The binder covered a largely helical surface of a DUF5615 domain-containing protein from an unclassified Cenarchaeum. One helix offered both hydrophobic and polar side chains, flanked by an acidic loop and the end of a second helix. The binder was a nanobody (VHH) of 113 residues.

Target sequence: MGTSVLVDAQTKGWGTDNEEQIRQAYTDVKYVGESPNLPSDSSDHVIASYCLDNDCDLLTQDKKAYTPWLDQGVDKVHISIFSRGKQTIYLVQKA

Starting binder: DVQLVESGGGLVQPGGSLRLSCAASESLSKIYSLAWYRQGPGEQRELVAVITNTGFTHYADSVKGRFTISRDNAKNMVYLLMSNLRPEDTAVYYCNRLEKSPWGQGTQVTVSS

Co-folded model of the target and the binder:
């Protein structure tokens, strides 16, 4: 069970519209560009590093978003579908 | 808890250069990213630069091309090389993990003619 999740900049619209669903699984919901104070143009590696340093999962539309996590030296990264609909939302977690 | 201690601030003239240092109490291999933030008078703290444990970097638009973040894993140090300094760069500079608390004392940079 994760307590914190970060919604990337491209997924923010979905995240704000569906925050109640997210909060069924997470107590702390953060958005790139707002909280944490990460600029909306932050690179994938910076976002991955934030998540790893803060024990924070990632919600994203990019099914390859796990790659920067592996690049940081993490042994296993789990990616799953968090929500299906008009857009597929993936959840990236440290295994 | 990792301690991060900032140093290297001072008074410089516009166009000058200054190198800030951030000393970590533990091995940098345990920290995925380190960042420099700054807070000017009456301003909110803003992200200036980030470096990851694999060397990827990010810079605020206001400092791109002028500032360079780097790390020296052998010395457990992260640096911010500031060039072509402007009065607008005047601030207390902080080194931290991305939005981790607590903050250090910071190091004052003053750019004044």
């Amino acid at each position: 069970m994760g307590t914190s999740v970060l919604v990337d900049a491209q997924t923010k619209g979905w995240g704000t519209d569906n925050e109640e669903q997210i909060r069924q699984a997470y107590t702390d919901v953060k958005y790139v560009g707002e909280s944490p104070n990460l600029p909306s143009d932050s690179s994938d590696h910076v976002i991955a590093s934030y998540c790893l340093d803060n024990d924070c999962d990632l919600l994203t539309q990019d099914k390859k978003a796990y790659t920067p996590w592996l690049d940081q030296g993490v042994d296993k990264v789990h990616i799953s579908i968090f929500s299906r609909g008009k857009q597929t939302i993936y959840l990236v977690q440290k295994a | 808890d990792v301690q991060l201690v900032e140093s290297g601030g001072g008074l410089v003239q516009p166009g000058g250069s200054l190198r800030l240092s951030c000393a970590a109490s533990e091995s940098l291999s345990k920290i995925y990213s380190l960042a420099w933030y700054r807070q000017g008078p009456g301003e909110q703290r803003e992200l200036v630069a980030v470096i990851t444990n694999t060397g990827f970097t990010h810079y605020a638009d206001s400092v791109k091309g002028r500032f360079t973040i780097s790390r020296d894993n052998a010395k457990n140090m992260v640096y911010l090389l500031m060039s072509n300094l402007r009065p607008e760069d005047t601030a207390v500079y902080y080194c931290n993990r991305l939005e981790k608390s607590p903050w250090g004392q910071g190091t004052q940079v003053t750019v004044s003619s």

Residues are numbered sequentially along each chain, without an antibody numbering scheme. Every structure and every gain, loss or tie described here was computed, not measured. Each design was compared with the template, the best binder up to that point.

## Design 1: F56V

Swapping in F56V left predicted binding about the same. In CDR2, valine lay against target H45 as phenylalanine had, suggesting that this contact did not need an aromatic ring. The template was unchanged.

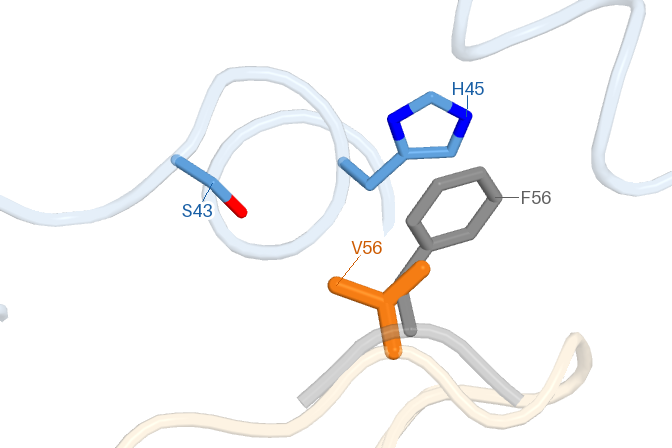
F56V beside target S43 and H45, with the old side chain gray, the new one orange and target residues blue. Each close-up shows one of several predicted models, with close polar atoms joined by dashes; the text follows the consensus of the predictions, so the two can differ.

## Design 2: N53D

For N53D, the computed binding outlook was far poorer. This CDR2 asparagine had hydrogen-bonded to the backbone of target Q72, and the variant could not be placed reliably. Aspartate cannot donate a side-chain hydrogen bond and brought negative charge to an acidic surface, either of which may have mattered. Asparagine stayed.

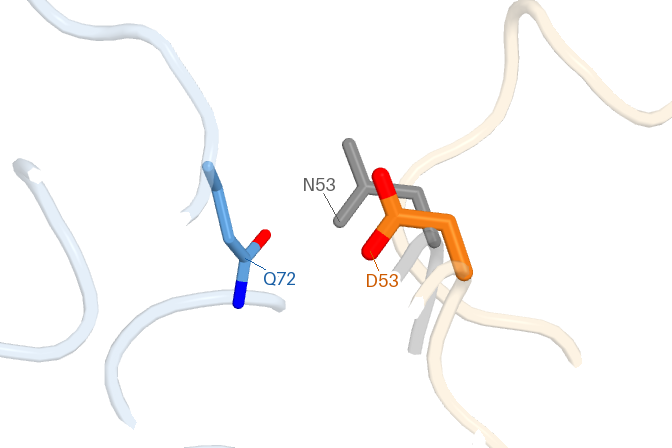
N53D near target Q72.

## Design 3: L98I

L98I seemed inconsequential for predicted binding and was not kept. In CDR3, isoleucine preserved leucine's packing on target L38 and Y50 but lost a backbone hydrogen bond to target N54. That bond was apparently dispensable.

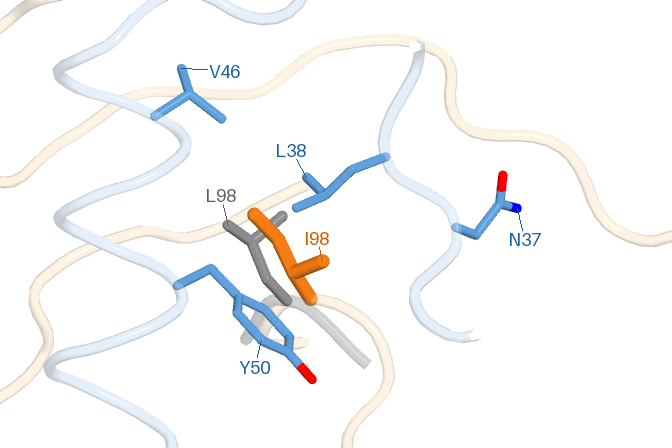
L98I among target N37, L38, V46 and Y50.

## Design 4: T52Q

With T52Q in place, the binder was expected to bind far worse. The CDR2 threonine had rested on target V46, whereas glutamine yielded no dependable model of the complex. Its longer side chain probably did not fit against the helix, and threonine was retained.

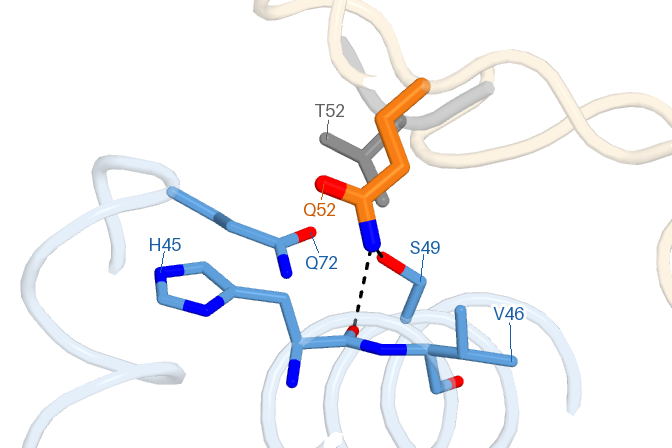
T52Q with target H45, V46, S49 and Q72.

## Design 5: F56E+H58A+R97I+L98Y

Swapping in F56E+H58A+R97I+L98Y gave a stronger predicted binder, which became the template. In CDR2, E56 still touched target H45 and added a hydrogen bond to it, while A58 sat against target P39 and V46 where histidine had met D41. In CDR3, I97 reached target D53, whereas arginine had had no steady partner.

Binder Y98 kept the packing on target L38 and Y50 and extended it to D53. It gave up the bond to target N54 but hydrogen-bonded to S49 and the V46 backbone, as suits a ring tipped with a hydroxyl. Target D41 gained a salt bridge with binder K64 and no longer lay near the like-charged binder D61, while binder E99 stopped packing on target N37. No single swap could be credited.

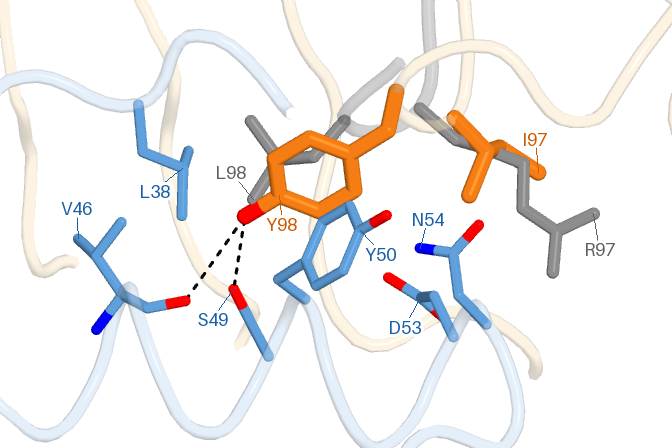
L98Y and R97I with target L38, V46, S49, Y50, D53 and N54.

## Design 6: S33G

The predicted outlook for S33G was positive, and it joined the template. This CDR1 position lost its side-chain hydrogen bond to target D53 but kept the backbone one, and binder Y98 gained packing on target S49. Removing the side chain may have let the binder settle more snugly against the helix.

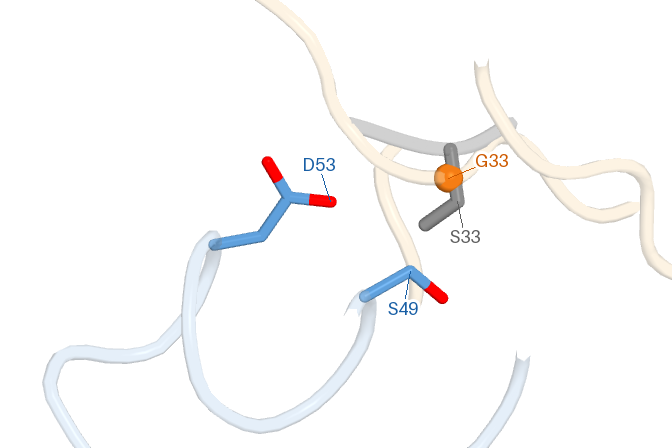
S33G beside target S49 and D53.

## Design 7: E56H

E56H appeared strongly unfavorable to modelled binding and was discarded. Glutamate had touched target H45, but histidine found no lasting partner and the binder shifted. Binder Y32 lost target V74, and binder Y98 lost its bond to the target's V46 backbone. Since phenylalanine and valine had both served here earlier, histidine may simply have paired poorly with H45.

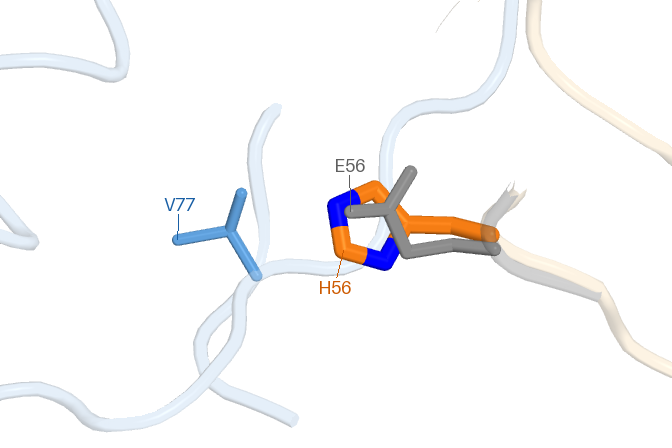
E56H with target V77, the old binder laid onto the new pose.

## Design 8: Y98R

With Y98R, the binder was predicted to bind worse, so tyrosine stayed. Arginine left target L38, S49 and Y50 for D53 and N54, and formed a salt bridge with D55. Binder E99 gained target K30 and Y50, while binder K100 lost its bond to the target's D53 backbone. The new charge pairs apparently could not replace the hydrophobic packing that leucine, isoleucine and tyrosine had all supplied.

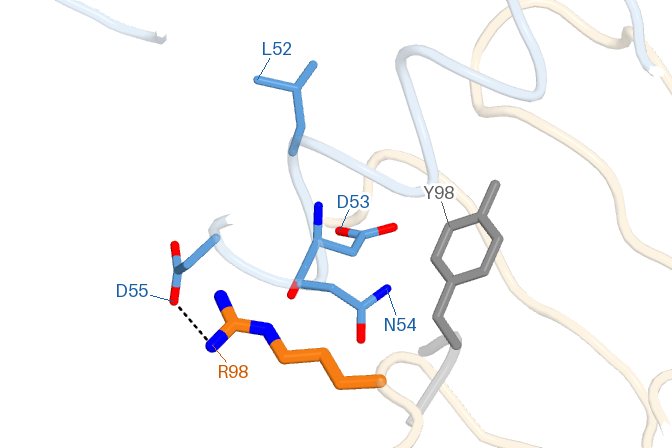
Y98R with target L52, D53, N54 and D55, the old binder laid onto the new pose.

## Design 9: Y32L+T52F+T54N+T57F

Swapping in Y32L+T52F+T54N+T57F produced a far weaker predicted binder, which was dropped. In the template, binder Y32 of CDR1 had covered target S49, L52, D53, Q72 and V74. In CDR2, T52 had met target V46 and S49, T54 had met Q72, and T57 had grazed V46. The variant had no trustworthy placement. Crowding at position 52 was plausible, but the four swaps could not be separated.

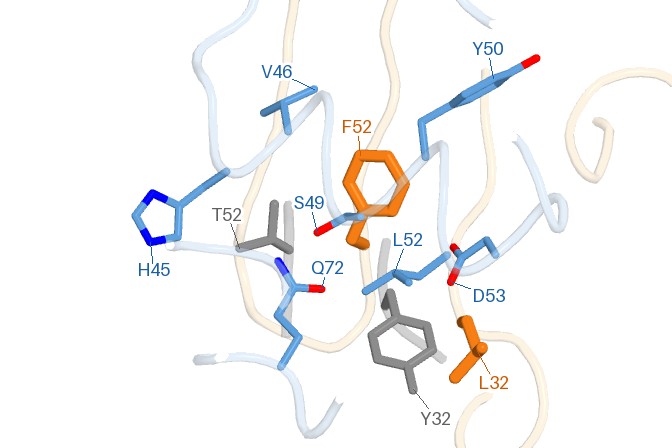
T52F and Y32L with target H45, V46, S49, Y50, L52, D53 and Q72.

## Design 10: T52W

The computed outlook for T52W was strongly negative, and threonine again stayed. It had fitted against target V46 and S49, but with tryptophan no convincing complex emerged. Both a larger polar residue and a larger aromatic one had now fared badly here, pointing to limited room.

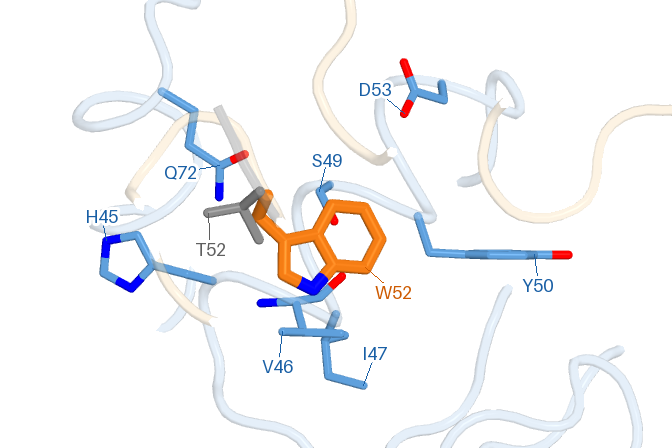
T52W laid onto the template's pose, with target H45, V46, S49, Y50 and Q72.

## Design 11: I31Y

I31Y seemed favorable to predicted binding and entered the template. Both residues at this CDR1 position only brushed target D53, and binder Y98 lost its bond to the target's V46 backbone. The contacts did not explain the gain.

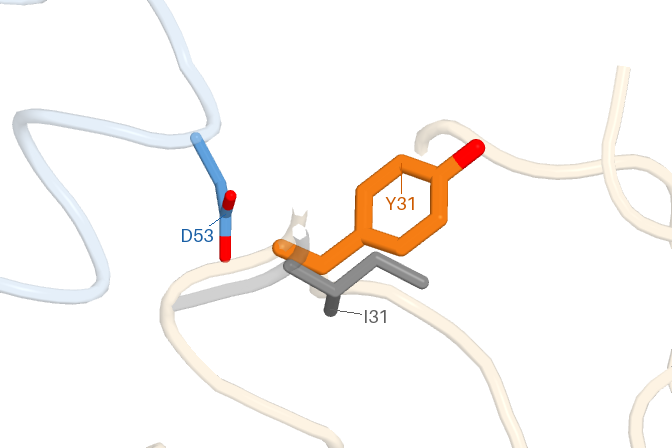
I31Y near target D53.

## Design 12: Y32E

With Y32E in place, expected binding fell sharply, and the swap was rejected. Glutamate kept the backbone hydrogen bond to target D53 and most of tyrosine's neighbors, but lost V74, while binder L47 gained target L38. A carboxylate probably sat poorly between the target's hydrophobic L52 and acidic D53.

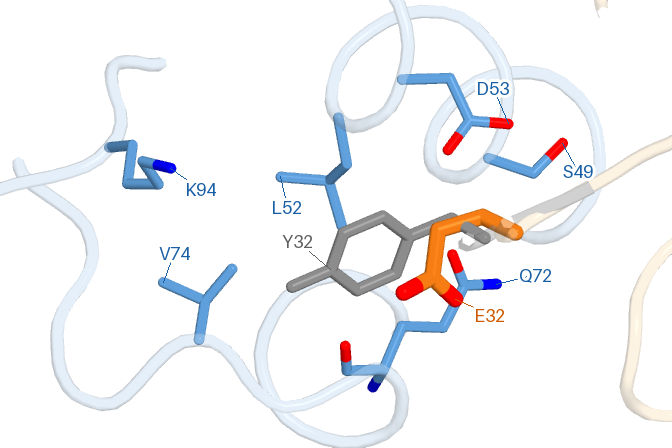
Y32E with target S49, L52, D53, Q72, V74 and K94.

## Design 13: Y59H

Swapping in Y59H left a roughly equal predicted binder, and the template stood. Tyrosine and histidine each made only glancing contact with target P39, so this CDR2 position probably contributed little.

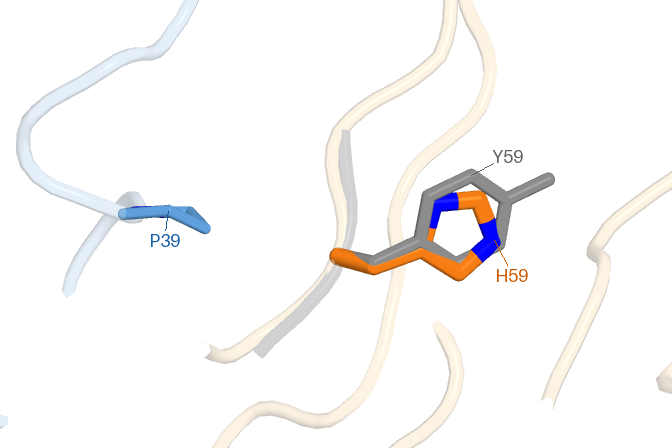
Y59H near target P39.

## Design 14: Y32N

For Y32N, the modelled outlook was negative, so tyrosine remained. Asparagine added a side-chain hydrogen bond to target D53 but no longer reached L52 or V74. The extra bond apparently did not repay the lost hydrophobic contact.

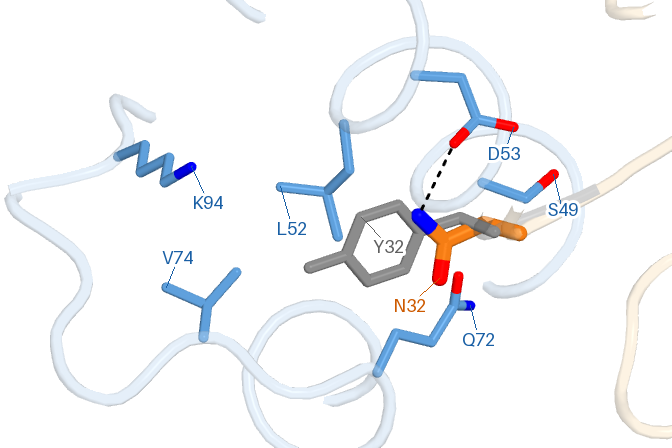
Y32N with target S49, L52, D53, Q72, V74 and K94.

## Design 15: Y32F

Y32F appeared neutral for predicted binding and was not adopted. Phenylalanine reproduced tyrosine's contacts, including target L52 and V74 and the backbone bond to D53. The ring, rather than its hydroxyl, seemed to matter.

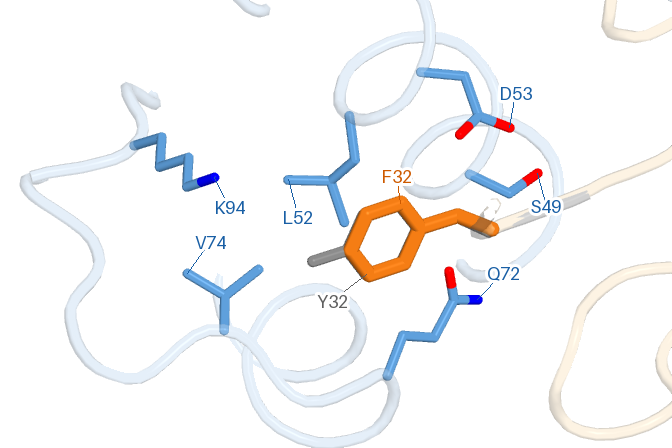
Y32F with target S49, L52, D53, Q72, V74 and K94.

## Design 16: Y31R+Y32R+Y59S+Y98T

With Y31R+Y32R+Y59S+Y98T, the binder was expected to bind far worse, and the template was kept. Binder R31 lost its light touch on target D53, while S59 skimmed target P39 and D41. Binder R32 formed a salt bridge with target D53, but it and T98 now touched only that residue.

Binder G33 gained a bond to target S49, and binder E99 gained target K30 and Y50. However, binder V50 lost target V46, and binder I97 lost target D53. Removing both broadly packed rings was a likely cause, though no swap was isolated.

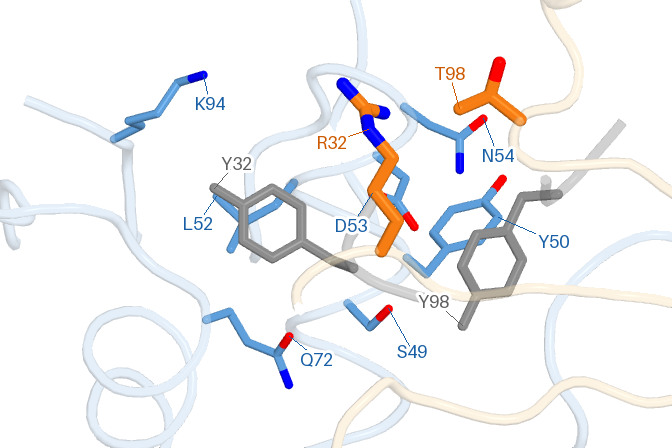
Y32R and Y98T with target S49, Y50, L52, D53, N54, Q72 and K94.

## What the target wanted

The best binder was design 11, carrying I31Y+S33G+F56E+H58A+R97I+L98Y. It was predicted to bind far better than the starting nanobody, with a confidently modelled interface.

Final binder: DVQLVESGGGLVQPGGSLRLSCAASESLSKYYGLAWYRQGPGEQRELVAVITNTGETAYADSVKGRFTISRDNAKNMVYLLMSNLRPEDTAVYYCNIYEKSPWGQGTQVTVSS

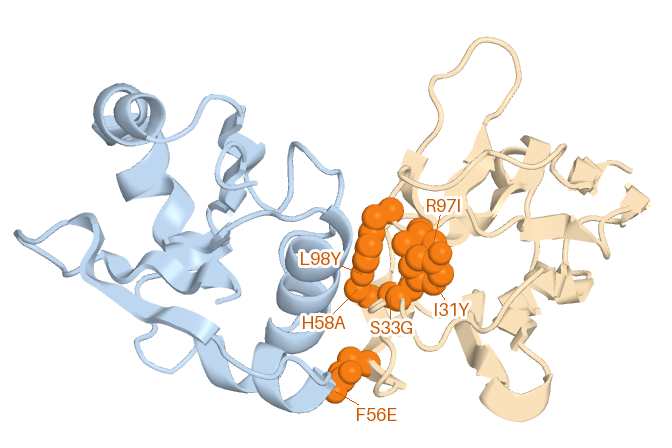
The final complex, with the target pale blue, the binder pale orange and side chains that differ from the start as orange spheres.

The predictions favored two broad contacts: tyrosine or phenylalanine at binder position 32, reaching target L52 and V74, and a hydrophobic residue at 98, covering target L38 and Y50. Around these, they favored glycine at 33, bonded through its backbone to target D53, compact threonine at 52 against target V46, and asparagine at 53 by the target's Q72 backbone. Binder Y31 helped for unclear reasons, while E56, A58, I97 and Y98 were favored as a group.

The predictions disfavored bulk at binder position 52, acids at 32 and 53, and histidine at 56. Although this surface was acidic, trading ring packing for salt bridges or extra hydrogen bonds consistently weakened predicted binding.